User: What is the target, and where does the binder sit on it?

Expert: It is a protein from unclassified Acidobacteriota containing a class 1 helix-hairpin-helix DNA-binding motif. The binder, an antibody Fv, sits on a patch of helices and loops rich in charged side chains. All structures and binding outcomes here are computed, not measured.

User: The target sequence is: MRVTAIVLLIINLNTASVQQLQSLPGIGPALARRIVDFREKNHGFKRVEELLAVPGISEKRWRAIRDKVEVTPVGGNQAGVSGPHSPPRLLCELCEEGNITE

The starting heavy chain (HC) and light chain (LC) are: VH: EVQLQESGPGLVQPSQSLSITCTVSGFSLSDYFIHWVRQSPGKGLEWLGVIYLGGITKYNAAFISRLSISKDNSKSQVFFKMNSLQTNDTAIYFCVRANIDDLTFDYWGQGTLVTVSA VL: DVLMTQTPLSLPVSLGDQASISCRSSQTLLDFEGEADVEWYLQKPGQSPKLLIYKTSNRASGVPDRFSGSGSGTDFTLKISRVEAADLGVYYCFQGLNSPPTFGGGTKLEIK

The two are predicted to dock like this:
């Protein structure tokens, strides 16, 4: 029996390109560029909530994308493997590697 | 039990500042947004502003020059300050919890009446 | 600001009647996925507002099925199929898609 894994792509706000950010719901070229501008000015995102400080990111848009994004933890830990202060995410309901997209 | 309780001055004279403390229980301010809404005979329900989990704030543009929201998560308190009150600022002021998953206003404080009168 | 215009301002009914409350927005209220997104709140006398309907047609927890919401674009409706005494109060529509979030002016549901 073959199990088809459903993989949710998780975009890292601190490393994603403008093109990759546009794969997020409601994120066009202008908003994607504003996200990159914010991370360059502020030396990265420390929390996903900081998207709310980006001009044009509403609460509803933030809610729609919050589970599709991640940040690299301070101190070099990888959030996708098991962030030091984040619970492991199930990125795939049918596979063990659900957090591979980290 | 989720509860929000506003504590304010009741009566304020024109040009003075208003300070209201919202004390919450049954949940952590690190997990929920807190909005401020007022209700007046002239304008009904008006959204004033919000404080997010990490302390980022947004304000209604009509109030941004005179409104400040802050919080202390360890005291379970949110602080609302508005300067330069006029008589048309007479209203019931509410602190309101928003669920970060669906963004609805799921719990409201009972409100505190603020009367601005000479 | 998005203007939310409610009609009627006052709605006198007899218990058991059907009630219908209209809310019209000055701008289309569709999210980026094309879903209509209006909320309805009830404020009973002496109480704070309480959520009834979210995302136009979804009932909040504990809300009886005699309440229904519908609409799209700029026109939204709240219906109560059989008004009970507990339903009396002021109903507000609300949008949170555009900053600032805005409420309608209210519709008072009251006994004839």
């Amino acid at each position: 029996m073959r199990v088809t894994a459903i993989v949710l792509l998780i975009i890292n706000l601190n490393t994603a390109s403008v093109q990759q950010l546009q794969s997020l719901p409601g994120i066009g070229p202008a908003l994607a560029r504003r996200i990159v501008d914010f991370r360059e000015k502020n030396h990265g995102f420390k929390r996903v909530e900081e998207l709310l400080a980006v001009p044009g990111i509403s609460e509803k848009r933030w809610r729609a994308i919050r589970d599709k994004v991640e940040v690299t933890p301070v101190g070099g830990n990888q959030a996708g493997v098991s962030g030091p202060h984040s619970p492991p995410r199930l990125l795939c309901e049918l596979c063990e590697e659900g957090n591979i997209t980290e | 039990e989720v509860q929000l309780q506003e504590s304010g001055p009741g009566l304020v004279q024109p040009s003075q500042s208003l300070s209201i403390t919202c004390t919450v229980s049954g949940f952590s301010l690190s997990d929920y947004f807190i909005h401020w809404v007022r209700q007046s005979p002239g304008k009904g329900l008006e959204w004033l502003g919000v404080i997010y989990l990490g302390g980022i704030t947004k304000y209604n543009a009509a109030f941004i020059s005179r409104l400040s929201i802050s919080k202390d998560n360890s005291k379970s308190q949110v602080f609302f300050k508005m300067n330069s009150l006029q008589t048309n600022d007479t209203a019931i002021y509410f602190c309101v919890r928003a669920n970060i998953d669906d963004l609805t206003f799921d719990y409201w404080g009972q409100g505190t009446l603020v009367t601005v009168s000479a | 600001d998005v203007l939310m215009t409610q009609t009627p301002l006052s709605l006198p009914v007899s218990l058991g009647d059907q009630a219908s409350i209209s809310c019209r927005s000055s701008q289309t209220l569709l999210d980026f996925e094309g879903e209509a997104d209006v909320e309805w709140y009830l404020q009973k006398p002496g109480q704070s507002p309480k959520l009834l309907i979210y995302k136009t047609s979804n009932r909040a927890s504990g809300v009886p099925d005699r309440f229904s919401g519908s609409g799209s674009g700029t026109d939204f409706t709240l219906k109560i199929s059989r008004v009970e005494a507990a339903d009396l109060g002021v109903y507000y529509c609300f949008q949170g898609l555009n900053s600032p979030p805005t409420f309608g002016g209210g519709t008072k549901l009251e006994i004839k």

Numbering is sequential along each chain. Binder residues carry HC or LC, target residues have no prefix, and the best design so far is the reference.

In CDR-H2, HC Gly54 hydrogen-bonds to Glu49 through its backbone. In CDR-H3, HC Leu103 lies against Glu59, Lys60 and Arg63. How does HC G54Y+L103Y stack up against the start?

Expert: It is predicted to be ahead and becomes the reference. HC Tyr54 keeps the backbone bond and rests on Arg47 and Glu49. HC Tyr103 contacts Glu59, Trp62 and Arg63 and hydrogen-bonds to Arg66. Rings can cover the hydrocarbon stems of long charged side chains, which probably helps, though neither substitution is isolated here.

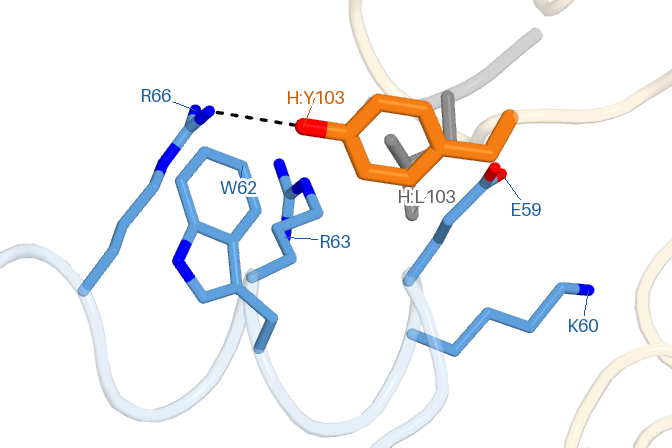
HC L103Y with Glu59, Lys60, Trp62, Arg63 and Arg66, showing the old side chain in gray, the new in orange and target residues in blue. The close-ups each come from a single predicted structure, whose polar contacts are dashed; the description keeps to bonds found in a majority of the models.

User: HC Asp102 in CDR-H3 grazes Lys60, while LC Asp37 in CDR-L1 forms a salt bridge with it. Is HC D102Y + LC D37E predicted to bind more strongly?

Expert: No, it appears comparable, so the reference stays. HC Tyr102 contacts Arg63 and makes a backbone hydrogen bond to Lys60, but LC Glu37 lacks the salt bridge. Gain and loss may cancel.

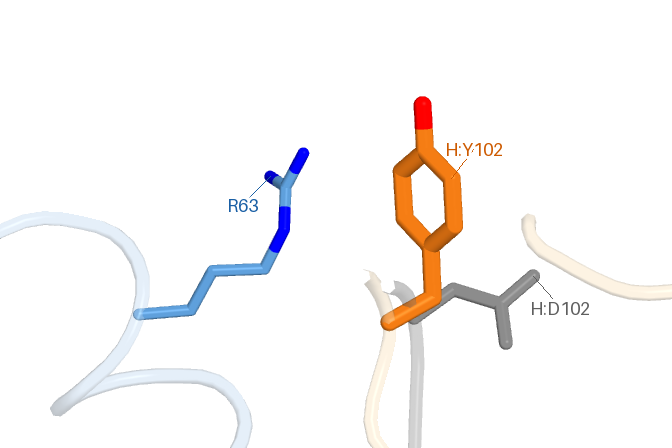
HC D102Y beside Arg63.

User: LC Ser99 in CDR-L3 only brushes Ser58. Does LC S99R disrupt association?

Expert: No, the model has association promoted, and this becomes the reference. The binder shifts, and LC Arg99 lies on Ser58 and hydrogen-bonds to the backbone of Leu52 and Ile57, displacing HC Lys58 from that role. Arginine's reach and multiple donors probably suit these carbonyl oxygens.

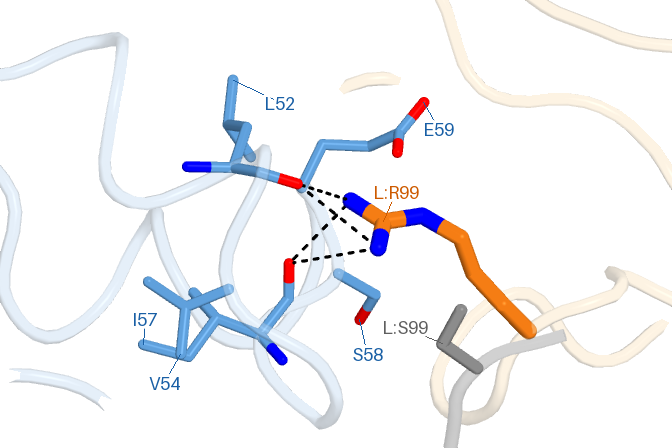
LC S99R with Leu52, Val54, Ile57, Ser58 and Glu59.

User: LC Phe32 in CDR-L1 now nestles against Pro25, Gly26, Ile27, Leu31 and Arg61. If LC F32I were made, would binding suffer?

Expert: Yes, predicted binding suffers greatly. LC Ile32 touches Pro25, Gly26 and Ala64 but loses the other three, and CDR-H3 gives up several backbone bonds as the pose moves. A shorter, branched side chain apparently cannot fill this largely nonpolar recess.

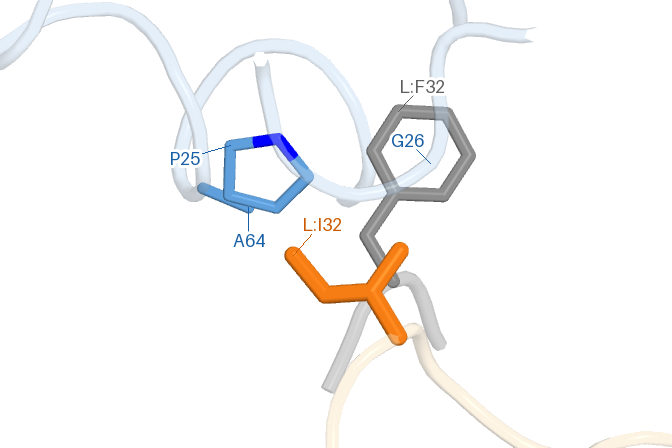
LC F32I near Pro25, Gly26 and Ala64, with the old binder overlaid on the new pose.

User: LC Leu97 in CDR-L3 rests on Lys60 and Arg61, its backbone bonding to Ser58 and Arg61. With LC Phe32 in that recess, is complex formation favoured or disfavoured by LC F32Y+L97A?

Expert: Strongly disfavoured in the prediction. The binder shifts, LC Tyr32 contacts only Ala64, and LC Ala97 hardly reaches Ser58. The hydroxyl may fit the recess poorly, or alanine may remove needed support; the pair cannot separate these.

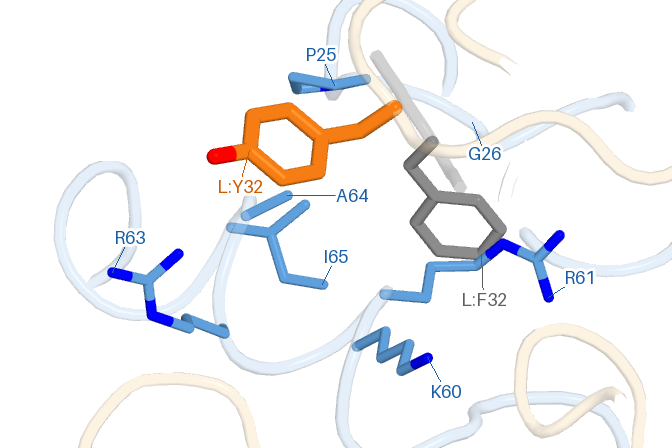
LC F32Y with Pro25, Gly26, Lys60, Arg61, Arg63, Ala64 and Ile65.

User: Starting again from LC Leu97 on Lys60 and Arg61, tell me what LC L97Y does to affinity.

Expert: It lowers predicted affinity sharply. LC Tyr97 still contacts both residues, but its backbone bond to Arg61 goes, as do CDR-H3 backbone bonds to Lys60 and Arg66. The ring may be too bulky to let the neighbouring loops settle.

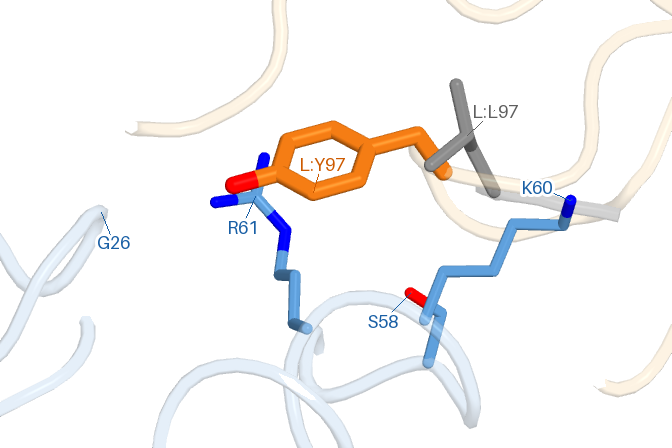
LC L97Y with Gly26, Ser58, Lys60 and Arg61.

User: LC Phe32 and LC Leu97 both lean on Arg61. How does LC F32N+L97N compare with the reference?

Expert: It is predicted to fall behind. LC Asn32 hydrogen-bonds to Pro25 and Arg61 but misses Ile27 and Leu31. LC Asn97 keeps the backbone bonds while losing its packing on Arg61. The new polar contacts seem not to repay the lost nonpolar ones.

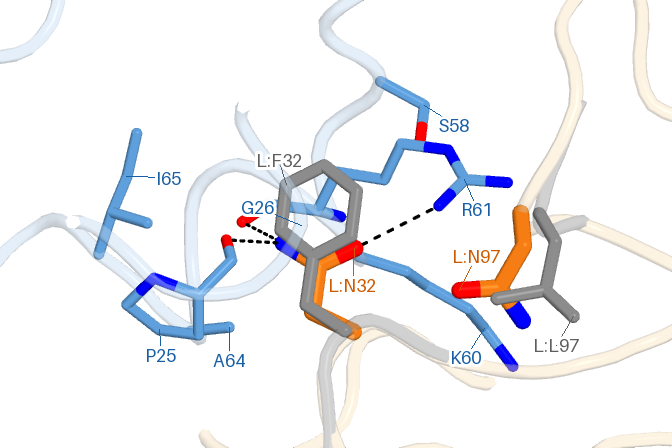
LC F32N+L97N with Pro25, Gly26, Ser58, Lys60, Arg61, Ala64 and Ile65, the old binder overlaid on the new pose.

User: The backbone of HC Asp102 now bonds to Lys60 and Arg63. Is HC D102E predicted to bind more strongly?

Expert: No, it appears to bind much more weakly. HC Glu102 only skims those residues, the pose shifts, and HC His35 loses its hydrogen bond to Glu59. The charge is unchanged and tyrosine was tolerated in an earlier paired design, so neither charge nor size alone explains this. Loop conformation may be responsible.

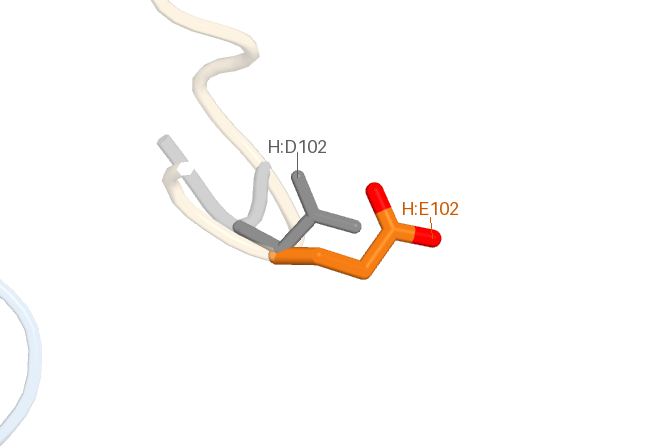
HC D102E, with the old binder overlaid on the new pose and no target residue near enough to draw.

User: HC Tyr54 covers Arg47 and Glu49, with a backbone bond to Glu49. Does HC Y54N disrupt association?

Expert: Yes, modelled association is disrupted. HC Asn54 touches only Arg47, and neighbouring HC Tyr52 and HC Leu53 also lose contacts with Glu49. The ring probably helps seat CDR-H2 as a whole.

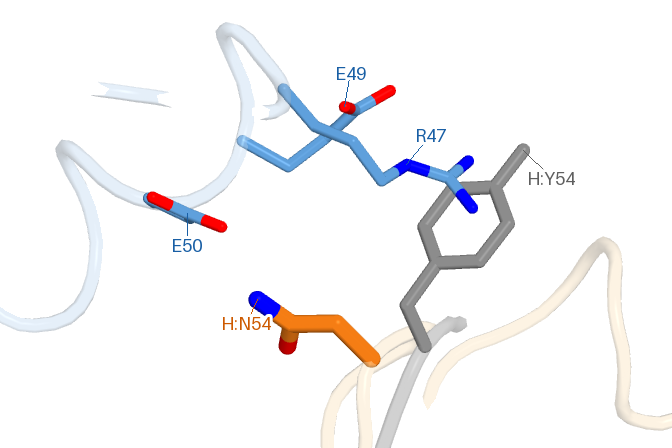
HC Y54N with Arg47, Glu49 and Glu50.

User: Also in CDR-H2, HC Leu53 contacts Glu49 and bonds to it through the backbone, while HC Ile56 touches Glu50. With HC L53R+I56L, would binding suffer?

Expert: No, predicted binding actually improves, making this the reference. HC Arg53 keeps those contacts and adds a salt bridge to Glu49. HC Leu56 lies on Leu52 and Ala53. Both look better matched, charge to charge and nonpolar to nonpolar, but their shares of the gain are unknown.

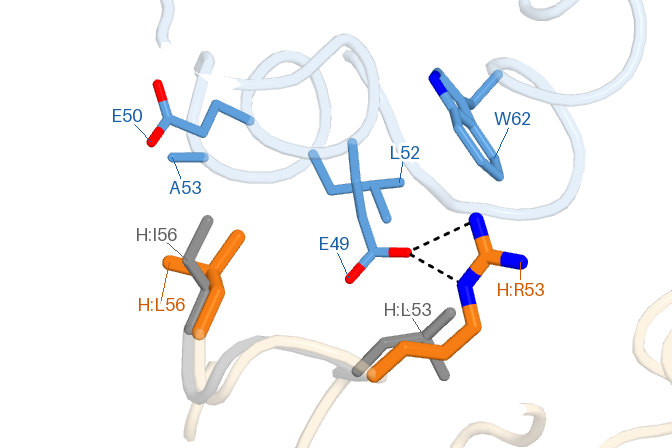
HC L53R+I56L with Glu49, Glu50, Leu52, Ala53 and Trp62.

User: LC Arg99 touches Ser58 and bonds to the backbone of Leu52 and Ile57. Is complex formation favoured or disfavoured by LC R99V?

Expert: Disfavoured, by the prediction. LC Val99 retains the Ser58 contact, but its side chain cannot donate hydrogen bonds. HC Lys58 returns to the carbonyls, as it was with serine here, suggesting that arginine is their better partner.

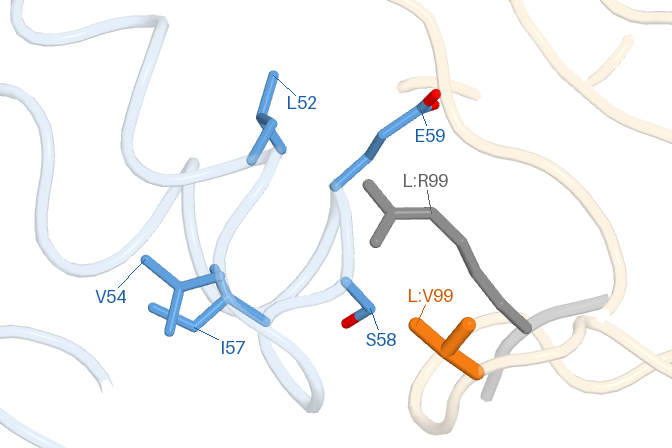
LC R99V with Leu52, Val54, Ile57, Ser58 and Glu59.

User: Next door, LC Asn98 hydrogen-bonds to Arg61. Tell me what LC N98H does to affinity.

Expert: It lowers computed affinity. LC His98 makes no lasting contact, LC Leu30 loses its backbone bond to Arg61, and LC Phe32 slips off Pro25 and Ile27. The asparagine may hold Arg61 where CDR-L1 can fit around it.

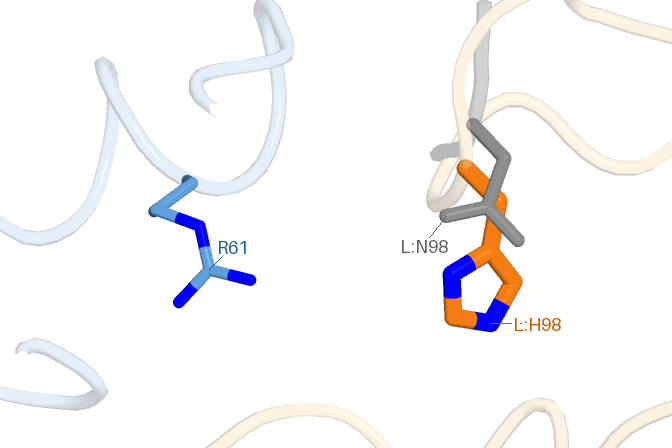
LC N98H beside Arg61.

User: LC Asp37 now makes only glancing contact with Lys60. How does LC D37E alone stack up against the reference?

Expert: Roughly level in the prediction, so it is not kept. The longer LC Glu37 forms salt bridges with Lys60 and Arg63, but backbone bonds to Lys60, Arg61 and Arg63 are lost or rearranged elsewhere. Those changes, and the cost of displacing water from charged groups, may offset the gain.

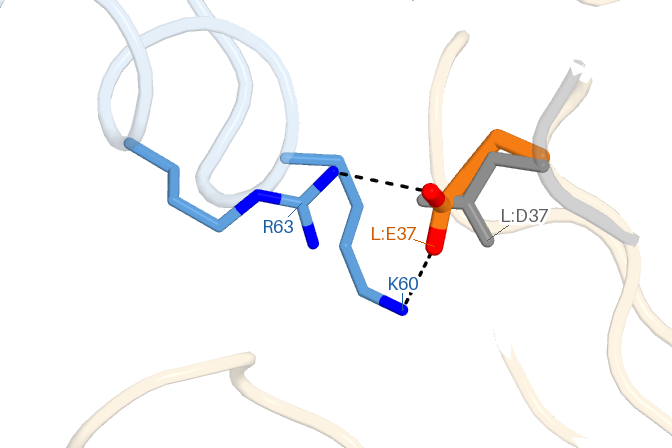
LC D37E with Lys60 and Arg63.

User: HC Ala98 in CDR-H3 grazes Glu59, and LC Glu33 in CDR-L1 rests on Ala64. Is HC A98S + LC E33D predicted to bind more strongly?

Expert: No, it appears comparable, and the reference stands. HC Ser98 has no stable contact, and LC Asp33 just brushes Pro25 and Ala64. The original contacts may matter little, or new salt bridges from LC Asp31 and LC Asp37 to Arg63 may compensate.

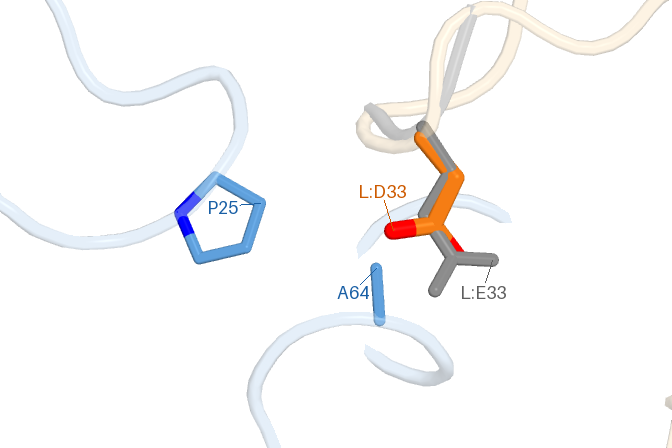
LC E33D with Pro25 and Ala64.

User: HC Tyr54 still covers Arg47 and Glu49, while HC Lys58 in CDR-H2 hardly touches Leu52 and Ala53. Does HC Y54T+K58S disrupt association?

Expert: Yes, severely, according to the model. HC Thr54 touches Glu49 but loses Arg47 and the backbone bond, and HC Ser58 only skims Leu52. HC Tyr52 also loses its bond to Glu59. This fits the need for a ring suggested by HC Y54N, although HC K58S may contribute.

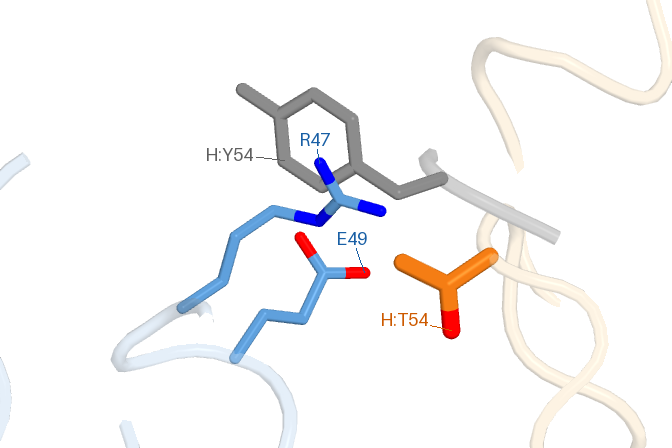
HC Y54T with Arg47 and Glu49.

User: Given the same HC Tyr54 contacts with Arg47 and Glu49, would binding suffer with HC Y54F?

Expert: No, it is expected to hold steady, and the reference keeps tyrosine. HC Phe54 covers both residues, though without the backbone bond. The ring therefore seems to matter more than that bond or the hydroxyl.

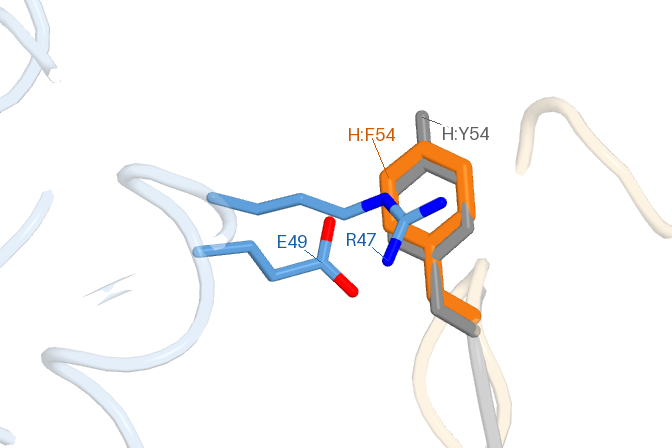
HC Y54F with Arg47 and Glu49.

User: HC Phe33 in CDR-H1 contacts Leu52, Glu59 and Trp62. HC Tyr52 contacts Glu49, Leu52 and Glu59, hydrogen-bonding to Glu59. Is complex formation favoured or disfavoured by HC F33I+Y52W?

Expert: Heavily disfavoured in the prediction. HC Ile33 touches only Glu59. HC Trp52 keeps Leu52 and the Glu59 bond but loses Glu49, and HC Leu56 comes off Leu52. Shrinking one side chain while enlarging the other probably spoils their joint fit, though either could be the main cause.

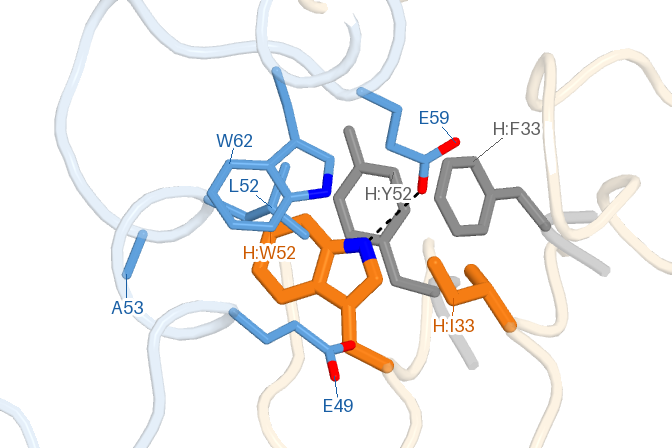
HC F33I+Y52W with Glu49, Leu52, Ala53, Glu59 and Trp62.

User: Which design is best overall?

Expert: The one carrying HC L53R+G54Y+I56L+L103Y and LC S99R. It is predicted to bind far better than the start, with a confidently modelled interface.

Its sequences are: VH: EVQLQESGPGLVQPSQSLSITCTVSGFSLSDYFIHWVRQSPGKGLEWLGVIYRYGLTKYNAAFISRLSISKDNSKSQVFFKMNSLQTNDTAIYFCVRANIDDYTFDYWGQGTLVTVSA VL: DVLMTQTPLSLPVSLGDQASISCRSSQTLLDFEGEADVEWYLQKPGQSPKLLIYKTSNRASGVPDRFSGSGSGTDFTLKISRVEAADLGVYYCFQGLNRPPTFGGGTKLEIK

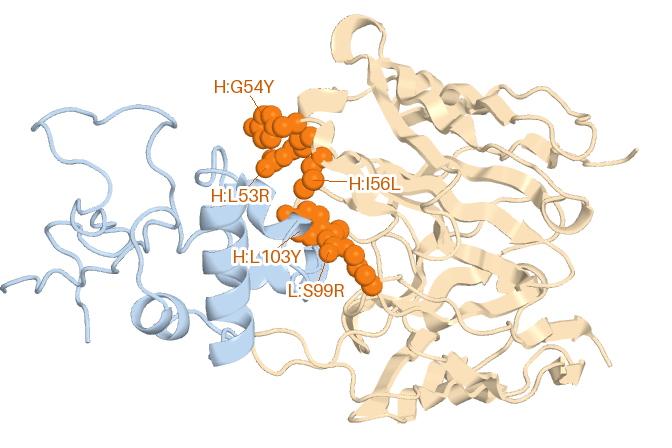
The whole final complex, with the target in pale blue, the binder in pale orange and side chains that differ from the start as orange spheres.

User: What does this target want from a binder?

Expert: On the light chain, the predictions favour phenylalanine at LC 32 in the recess by Pro25, Ile27 and Leu31, leucine at LC 97 against Lys60 and Arg61, asparagine at LC 98 bonding to Arg61, and arginine at LC 99 reaching the Leu52 and Ile57 carbonyls.

On the heavy chain, they favour tyrosine or phenylalanine at HC 54 over Arg47 and Glu49, and aspartate over glutamate at HC 102. Evidence from paired substitutions supports HC Arg53 opposite Glu49, HC Leu56 on Leu52 and Ala53, HC Tyr103 by Trp62 and Arg66, and keeping HC Phe33 and HC Tyr52 around Glu59.

They disfavour smaller side chains at LC 32 or HC 54, a bulky ring at LC 97, and losing the hydrogen bonds from LC 98 or LC 99. Extra salt bridges to Lys60 and Arg63 bring no clear predicted gain, so close packing and well-placed hydrogen bonds come first.